Client: The target is 3-hydroxyacyl-CoA dehydrogenase type-2 from Colletotrichum, or possibly one domain of it. The site is mostly helical, and the binder is an antibody Fv.

Target: MKIEGRTFIVTGGASGIGRGCVNMVILNGGNAAVIDTNSDLGASAATELGTSMKFLHCDINITQSVTNAIKAAVDWAKEAGKPIGGIITAAGIGHSCVARKLNLLDAERVPCSYEHIETVLNVNLRGTLDPIRQLLPHLASVSPEGRDGERVL

Starting design: VH: EVKLVESGGGLVQPGGSLRLACATSGFTFSNYGMSWVRQPPGKALEWLGFIRNKENSYTTEYSASVKGRFTISRDNSQSSLYLQMNTLRAEDSATYYCARMALFLIGVLNYWGQGTLVTVSA VL: DIVMTQSPSSLAVSAGEKVTMNCKSSQSLDDLFYFVMTLAWYQQKPGQSPKLLIYWAKMRASGVPDRFTGSGSGTDFALTISSVQAEDLAVYYCKQSRDLFTFGGGTKLEIK

Predicted starting complex, target first:
């Protein structure tokens, strides 16, 4: 997978494993389109990383928000002259989140609520699938004959 | 424009106390960790400690050389960082800098003040 | 505690020469969670505050000329200036951020 000269879309890229992915993309000469809900972190990242990063606020649970963010990422890749090289769906790294909330909030070891479980599942499953499906039409703009190969993530 | 301005330096006797301030502007202060760094005349830089941002509950860490004698605090409503220095010794004589810790550039001090001179002598 | 050792402590070169200064840590500075090297280089010109030069061992900060190159990994790092200019007169500090912060002792660069 070639990173240099390419733009990578990273969901959940402001924190956790997603931030690590952003760091690796930039260290290897790529651009990162960071999709996350934390606008304050995103503004700081853009200032610190300069033209190698663009922050795109997105609530990954809202399909229209994902649509808007993916389109903006694709447009930015065109403006920068660094074509989309892939998408990294790191939003919803949730198994330790559930465990950490229990450790912080419950000395009596009460199971996490069904609401917390559903939040993790929605972010992890939908939050992975929706950005990928939103990106696919933008990659398919090349003729079907020229796109029979699979894109690398 | 990010701006950091230290003040409160001066002459103090051994065993005395001094409180330094770092006035900040041009950024949302509570979003950033802040460090204090000193430099004795003609000597190397020495990190003293930092205070974390709001997301990390403003916790503090100190170098072994000043732990127990120096206290870092912040007033987020005034966008100001402080260093309370107690039980001062001659070896604490230095220029004291405040520096803003980067959020994404992990471990980086990307903005520095001009420094304020502290002289500890009898 | 991580000990940072810089060498040489000082050097003098003519304008246009290539210089390399070294920084060695007592422990690896690799961060396997964020996939970076937790080493930065700072430049301090006479009478000025320190300025960030290199982050993550090898990335130039904004506005830093191409003649400055950071390299290394693990415990051994270097800063290279490919063609020294008069304005490069400074003390150069490495700093680890793997476990709290520690500066090296500095390398003073003089221009003959």
């Amino acid at each position: 997978m070639k990173i240099e000269g390419r733009t990578f879309i990273v969901t959940g890229g402001a924190s956790g494993i997603g931030r690590g992915c952003v760091n690796m993309v930039i260290l290897n000469g790529g651009n990162a389109a960071v999709i996350d809900t934390n606008s304050d972190l995103g503004a700081s990242a853009a200032t610190e990383l300069g033209t190698s990063m663009k922050f795109l606020h997105c609530d990954i649970n809202i399909t229209q928000s994902v649509t808007n963010a993916i389109k903006a990422a694709v447009d930015w890749a065109k403006e920068a002259g660094k074509p989309i090289g892939g998408i990294i769906t790191a939003a919803g790294i949730g198994h330790s989140c559930v465990a950490r909330k229990l450790n912080l909030l419950d000395a009596e070891r009460v199971p996490c609520s069904y609401e917390h479980i559903e939040t993790v599942l929605n972010v992890n499953l939908r939050g992975t699938l929706d950005p990928i499906r939103q990106l696919l039409p933008h990659l398919a703009s090349v003729s079907p004959e020229g796109r029979d190969g699979e894109r690398v993530l | 424009e990010v701006k950091l301005v230290e003040s409160g330096g001066g002459l103090v006797q051994p065993g005395g106390s001094l409180r330094l301030a770092c006035a900040t502007s041009g950024f949302t202060f509570s979003n950033y960790g802040m460090s204090w760094v000193r430099q004795p005349p003609g000597k190397a830089l020495e990190w003293l400690g930092f205070i974390r941002n709001k997301e990390n509950s403003y916790t503090t860490e100190y170098s072994a050389s000043v732990k127990g004698r120096f206290t870092i605090s912040r007033d987020n409503s005034q966008s100001s960082l402080y260093l309370q220095m107690n039980t001062l010794r001659a070896e604490d004589s230095a220029t004291y800098y405040c520096a803003r810790m980067a959020l994404f550039l992990i471990g980086v001090l990307n903005y520095w003040g001009q420094g304020t001179l502290v002289t500890v002598s009898a | 505690d991580i000990v940072m050792t810089q060498s040489p402590s000082s050097l003098a070169v003519s304008a246009g020469e290539k210089v390399t200064m070294n920084c060695k840590s007592s422990q690896s500075l690799d961060d396997l969670f964020y996939f970076v090297m937790t080493l930065a280089w700072y430049q301090q010109k006479p009478g000025q505050s320190p300025k960030l030069l290199i982050y993550w061992a090898k990335m130039r900060a904004s506005g830093v000329p191409d003649r400055f190159t950071g390299s290394g990994s693990g415990t051994d790092f270097a800063l290279t200036i490919s063609s020294v200019q008069a304005e490069d007169l400074a003390v150069y500090y490495c700093k680890q951020s793997r476990d709290l912060f520690t500066f090296g002792g500095g390398t003073k660069l003089e221009i003959k």

Consultant: Every structure and binding effect here is computed rather than measured. Numbering is sequential along each chain; HC and LC mark the binder's heavy and light chains, and unmarked residues are the target's. Initially, the CDR-H3 backbone hydrogen-bonds to Arg19 and Glu48, while LC loops cover the helix from Arg19 to Leu27. Each variant is built on and compared with the best design so far, the reference.

Client: HC Phe104 nestles among Ala14, Arg19, Leu41, Ala45 and Leu49, and LC Trp56 rests on Asn23 and Leu27. Is HC F104Y + LC W56R an upgrade or a downgrade?

Consultant: A large predicted downgrade. No reliable pose emerges, so the new contacts are unknown and neither mutation can be singled out.

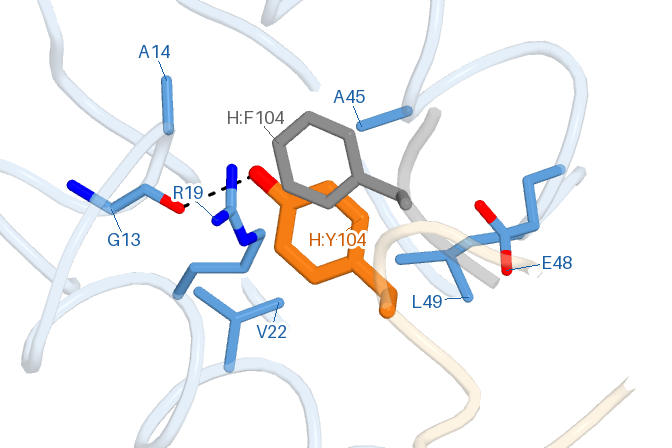
HC F104Y near target Arg19, Ala45 and Leu49, with the old side chain gray, the new one orange and target residues blue. Dashes in these pictures mark polar contacts in a single prediction; the discussion ignores those that don't recur across predictions.

Client: HC Leu103 touches Leu41 and Ser44, with backbone hydrogen bonds to Arg19 and Glu48; LC Asp31 has no stable contact. How does HC L103V + LC D31E compare with the reference?

Consultant: Its predicted affinity falls short. Valine, branched close to the backbone, may suit this loop poorly, but the placement is too uncertain to tell.

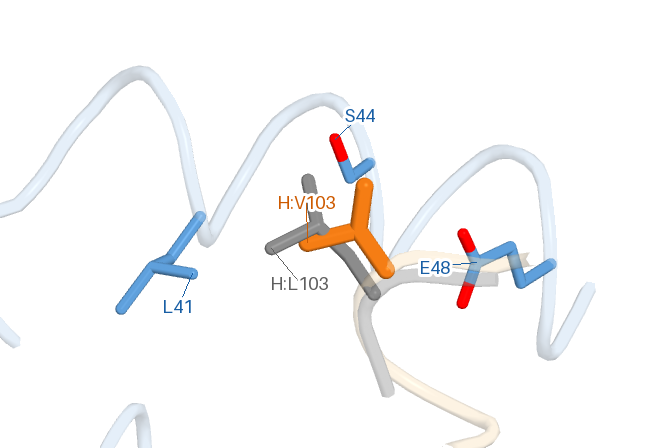
HC L103V beside target Leu41, Ser44 and Glu48.

Client: HC Asn31 grazes Asp40, and HC Ile106 grazes Arg19 and Asn23. LC Tyr34 lies against Arg19, and LC Phe35 against Gly20 and Met24. Is HC N31S+I106Y + LC Y34W+F35M a poorer binder?

Consultant: Yes, it is predicted to be poorer, with no dependable pose. A flat ring may cover the small Gly20 better than methionine does, though that mutation isn't isolated.

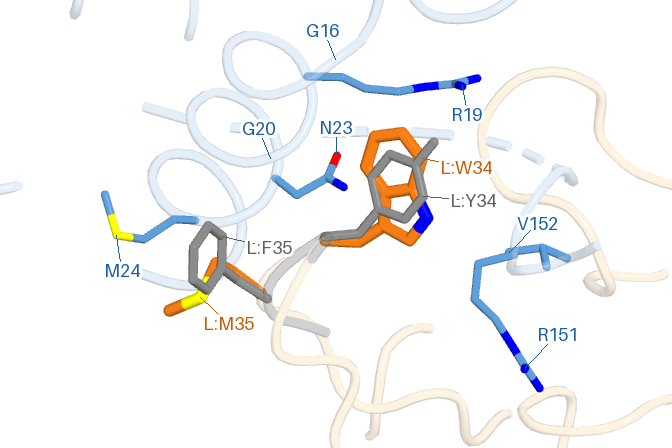
LC Y34W+F35M near target Arg19, Gly20, Asn23 and Met24.

Client: Characterise HC Y32D+F104M + LC W56F+K58M. Besides the HC Phe104 and LC Trp56 contacts, it involves HC Tyr32, which hydrogen-bonds to Ser44, and LC Lys58, which touches Leu27.

Consultant: Strongly unfavourable: predicted binding suffers. The geometry is unresolved, but replacing two well-packed aromatics plausibly costs nonpolar contact.

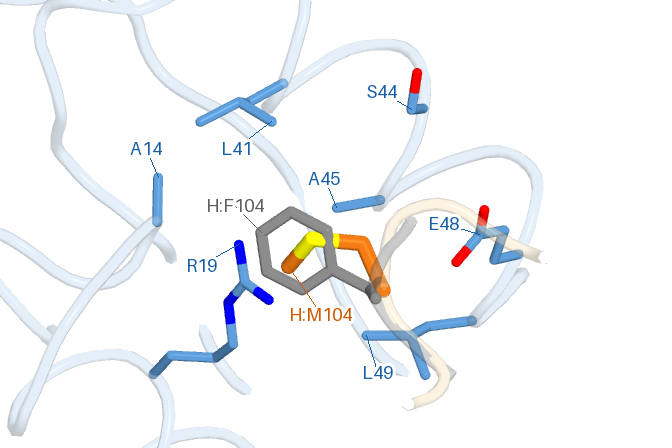
HC F104M, laid onto the earlier design's pose, near target Arg19, Leu41 and Leu49.

Client: Tag HC Y32E+L103M + LC Y34N+F35Y as better, worse or tie. The old HC side chains meet Ser44 and Leu41; the LC pair covers Arg19, Gly20 and Met24.

Consultant: Worse, by prediction. Losing the ring against Arg19 could matter, although there is no trustworthy pose to confirm it.

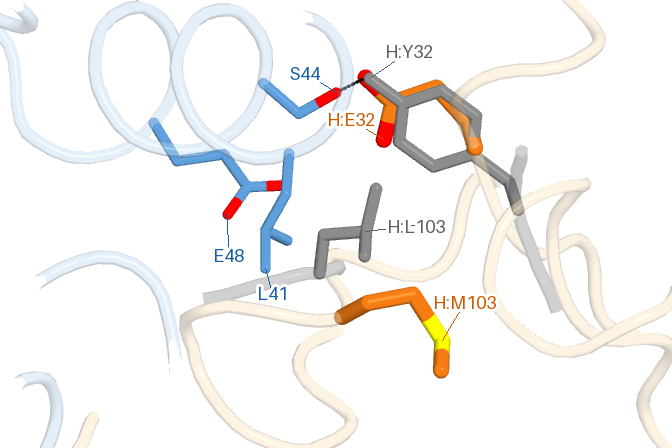
HC Y32E+L103M beside target Leu41, Ser44 and Glu48.

Client: HC L103M+L105G+L109F + LC Y34F again alters the residues on Leu41 and Arg19. HC Leu105 contacts Glu48 and Leu49, while HC Leu109 has no lasting contact. Upgrade or downgrade?

Consultant: A steep computed downgrade, without a settled pose. Glycine removes a packing side chain and may loosen a backbone that holds Glu48.

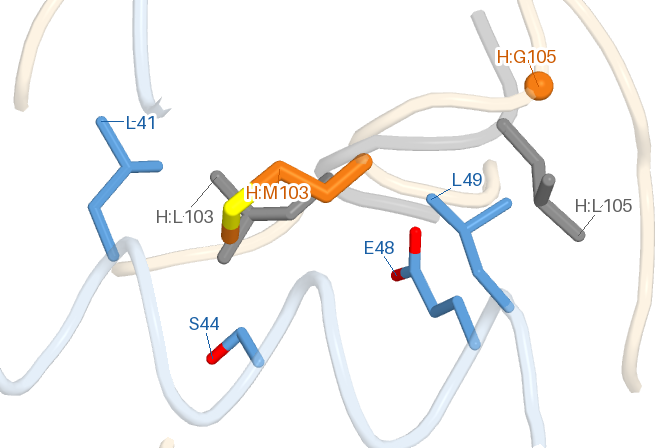
HC L103M+L105G near target Leu41, Glu48 and Leu49.

Client: How does HC Y32W alone compare, replacing the tyrosine bonded to Ser44?

Consultant: It falls short of the reference in predicted affinity. Its placement is uncertain; tryptophan lacks the hydroxyl and may be too bulky here.

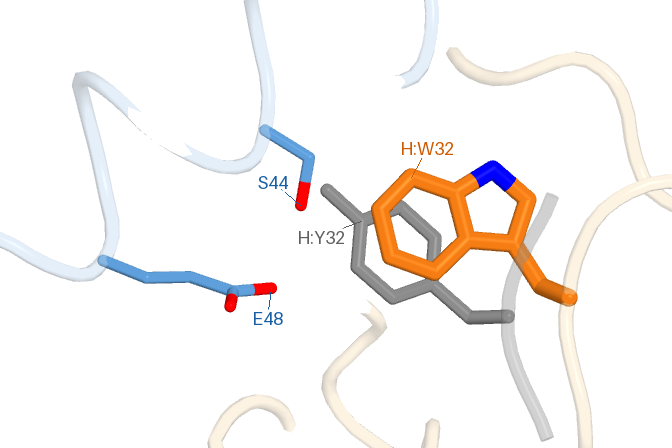
HC Y32W beside target Ser44 and Glu48.

Client: Is HC Y32I+F104L+I106L + LC F35N a poorer binder? It replaces the Ser44 partner, the ring between Arg19 and Leu49, a glancing contact with Asn23, and the ring over Gly20.

Consultant: Yes, poorer in the model. No convincing pose shows why, though losing both phenylalanines may weaken packing.

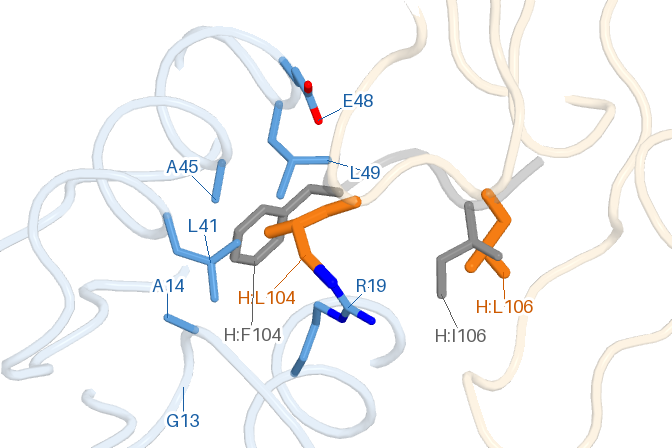
HC F104L+I106L near target Arg19, Ala45 and Leu49.

Client: Characterise HC E55D+L103M+N110M + LC V36H. HC Glu55 has no regular contact, HC Leu103 meets Leu41 and Ser44, HC Asn110 brushes Glu48, and LC Val36 touches Asn23.

Consultant: Neutral: predicted binding is about the same, so the starting design remains the reference. HC Met103 keeps the packing but loses the backbone bond to Arg19. HC Met110 and HC Ala102 lean on Glu48, and LC His36 hydrogen-bonds to Asn23. Gains and losses may cancel.

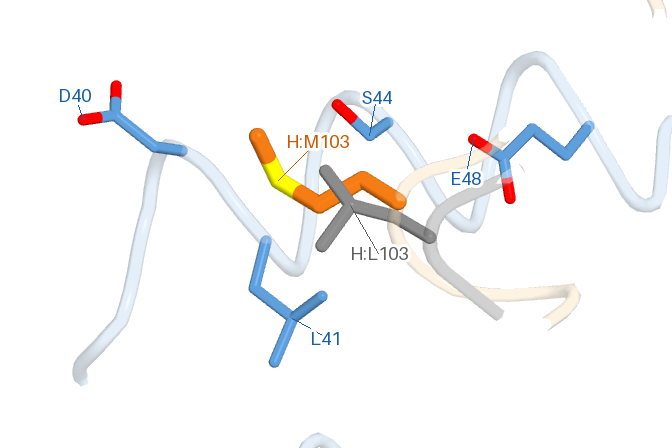
HC L103M beside target Leu41, Ser44 and Glu48.

Client: Better, worse or tie for HC E55A+L103P+F104L + LC Y34F? Apart from HC Glu55, the old residues together engage Arg19, Leu41 and Glu48.

Consultant: Worse in predicted binding, with no clear pose. Proline restricts the backbone and lacks an amide hydrogen, which could disturb bonding to Glu48, but the other mutations may contribute.

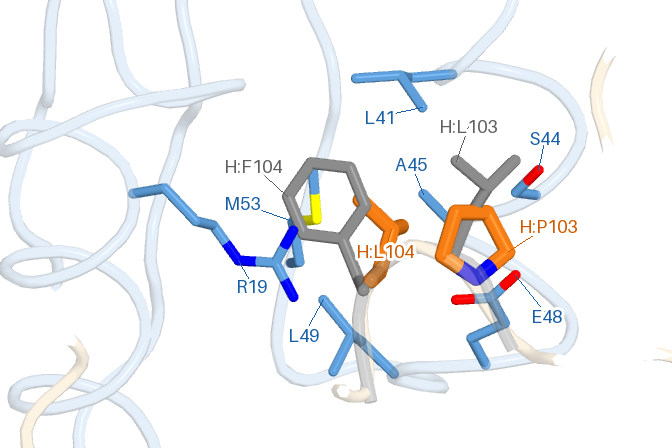
HC L103P+F104L near target Arg19, Leu41 and Glu48.

Client: Is HC L103Y alone, replacing the leucine on Leu41 and Ser44, an upgrade or a downgrade?

Consultant: A predicted upgrade, and it becomes the reference. HC Tyr103 retains the backbone bonds to Arg19 and Glu48 and now lies against Arg19 and Leu41. Its ring probably offers the long arginine side chain a broader surface.

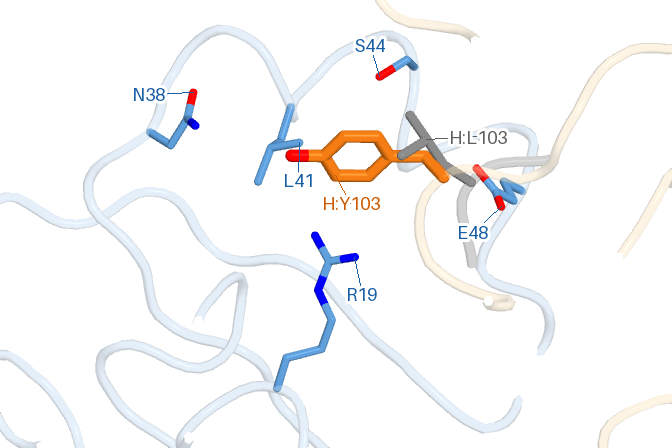
HC L103Y beside target Arg19, Leu41 and Glu48.

Client: How does HC Y103A+F104Y compare? It replaces that new ring on Arg19 and Leu41, along with HC Phe104, which now touches Ala14, Ala45, Leu49 and Met53.

Consultant: It far outperforms the reference in predicted affinity, and both mutations carry forward. The pose shifts, with HC Ala103 keeping only its backbone bond to Glu48. HC Tyr104 fits among Arg19, Asn23, Leu41, Ala45 and Leu49 and hydrogen-bonds to Asn23 and the Arg19 backbone, while its own backbone bonds to Arg19 and Glu48.

Tyrosine seems to suit a nonpolar groove with a polar edge. Since the same mutation fares badly with HC Leu103 and LC W56R, it may need a small neighbour, LC Trp56, or both.

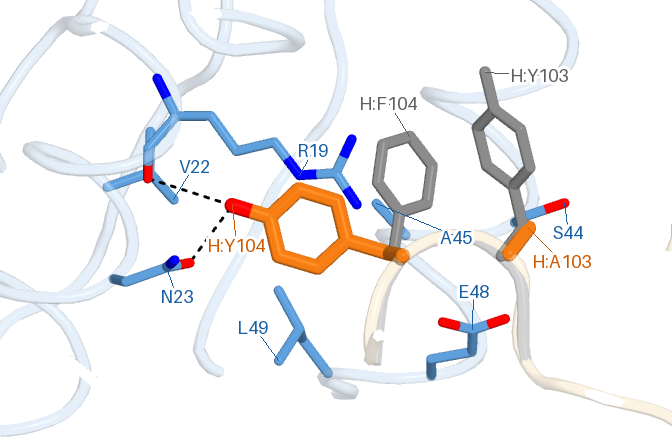
HC Y103A+F104Y near target Arg19, Asn23 and Glu48, with the old binder laid onto the new pose.

Client: HC Tyr32 still bonds to Ser44, HC Leu105 touches Glu48, HC Tyr111 has no consistent contact, and LC Phe33 rests on Gly16. Is HC Y32N+L105I+Y111L + LC F33Q a poorer binder?

Consultant: No, it is a better predicted binder and the new reference. The pose moves again, and HC Ile105 reaches Leu49 as well as Glu48. HC Asn32 and HC Leu111 make no steady contact, and LC Gln33 only skims Gly20. The added packing may help, but no mutation is isolated; the Ser44 bond appears dispensable here.

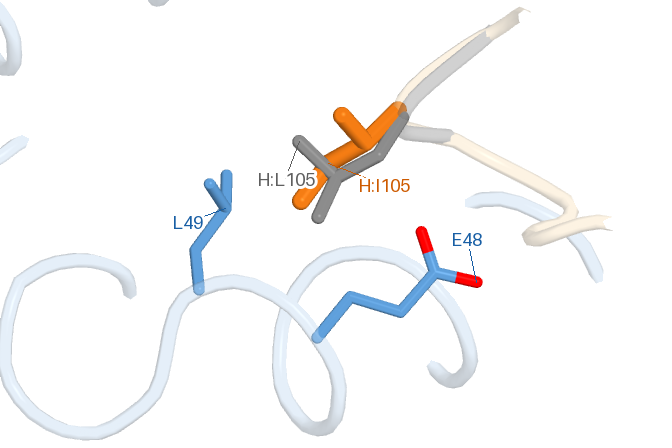
HC L105I beside target Glu48 and Leu49.

Client: Characterise HC Y104T+I105V+N110R + LC F35T. It replaces the groove tyrosine, the isoleucine on Glu48 and Leu49, the asparagine brushing Glu48, and the ring on Gly20 and Met24.

Consultant: Very unfavourable: modelled binding suffers greatly. In a shifted pose, HC Thr104 hydrogen-bonds to Glu48, HC Arg110 to the Glu48 backbone, and LC Thr35 to the Gly20 backbone, while HC Val105 preserves its predecessor's contacts. However, HC Thr104 no longer packs against Arg19, Asn23 or Leu49. New hydrogen bonds apparently cannot make up for the lost rings.

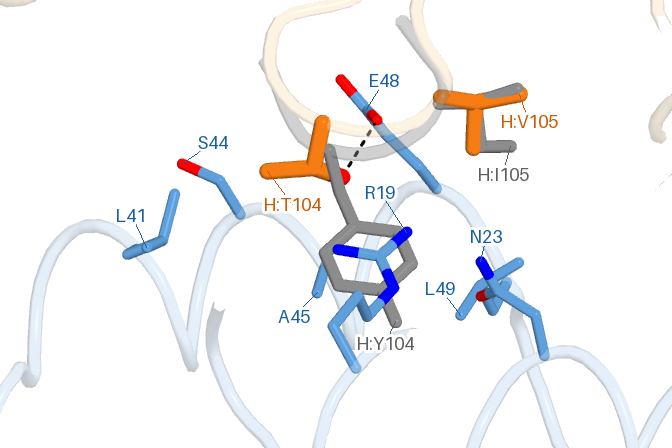
HC Y104T+I105V near target Asn23, Glu48 and Leu49.

Client: Tag HC Y104F + LC Y34F+F35Y+R98L as better, worse or tie. HC Tyr104 bonds to Asn23, the LC rings cover Arg19, Gly20 and Met24, and LC Arg98 has no stable contact.

Consultant: Worse, by a wide computed margin. The new LC rings keep those contacts, and HC Phe104 stays in the groove but loses Asn23. LC Tyr55 and LC Trp56 also lose Leu49, although HC Ala103 gains a backbone bond to Arg19. The hydroxyl of HC Tyr104 may anchor the pose, but the LC mutations could share the blame.

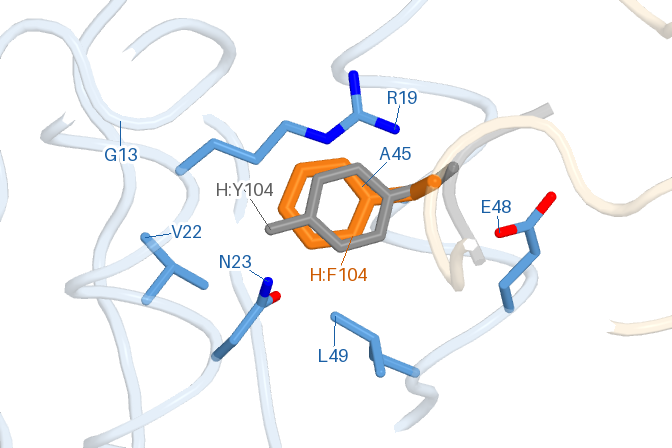
HC Y104F near target Arg19, Val22, Asn23 and Leu49.

Client: HC Y104K + LC Y34G+F35L+Y55R replaces the rings in the groove and on Arg19, Met24 and Leu49. Upgrade or downgrade?

Consultant: A large predicted downgrade, with no credible pose. Stripping out aromatics and introducing charges near nonpolar Leu49 is a plausible cause.

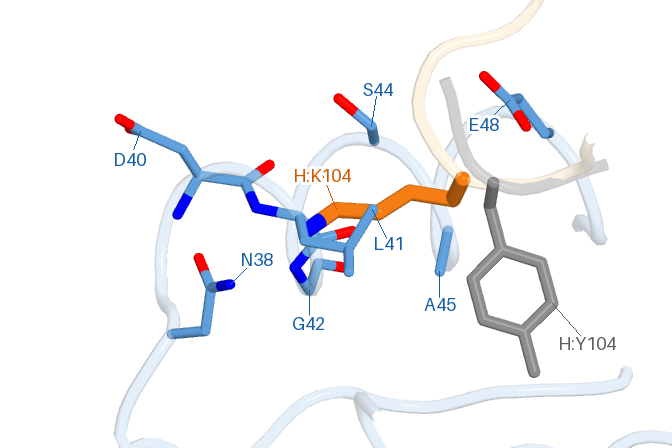
HC Y104K, laid onto the earlier design's pose, near target Leu41, Ser44 and Glu48.

Client: Which design is best overall?

Consultant: The one carrying HC Y32N+L103A+F104Y+L105I+Y111L + LC F33Q, which is predicted to bind far better than the start.

Final design: VH: EVKLVESGGGLVQPGGSLRLACATSGFTFSNNGMSWVRQPPGKALEWLGFIRNKENSYTTEYSASVKGRFTISRDNSQSSLYLQMNTLRAEDSATYYCARMAAYIIGVLNLWGQGTLVTVSA VL: DIVMTQSPSSLAVSAGEKVTMNCKSSQSLDDLQYFVMTLAWYQQKPGQSPKLLIYWAKMRASGVPDRFTGSGSGTDFALTISSVQAEDLAVYYCKQSRDLFTFGGGTKLEIK

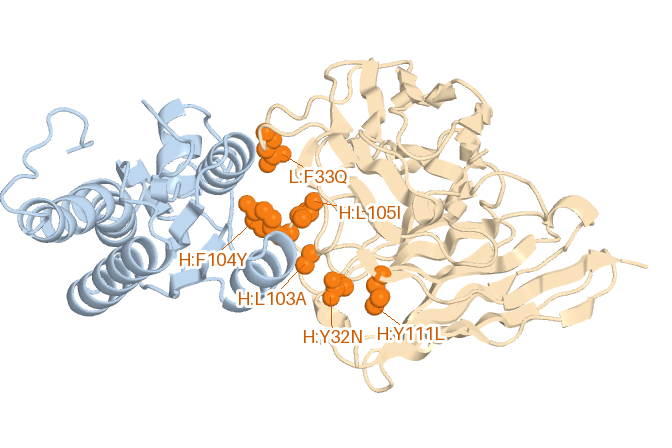
The final complex, with the target pale blue, the binder pale orange and side chains that differ from the start as orange spheres.

Client: What does this target want from a binder?

Consultant: The predictions favour HC Tyr104, its ring filling the groove and its hydroxyl reaching Asn23. Small HC Ala103 and nonpolar HC Ile105 flank it, and the backbone of that stretch holds Glu48. They also favour keeping aromatic cover: LC Tyr34 on Arg19, LC Phe35 on Gly20 and Met24, LC Tyr55 on Leu49, and LC Trp56 across Asn23, Leu27 and Leu49. The long side chains of LC Lys58 and LC Met59 add packing on Leu27.

They argue against trading those rings for small or charged residues, putting glycine or proline in the stretch that holds Glu48, and giving up packing for extra hydrogen bonds. Most of this comes from combined mutations, so the arrangement is better supported than any single choice.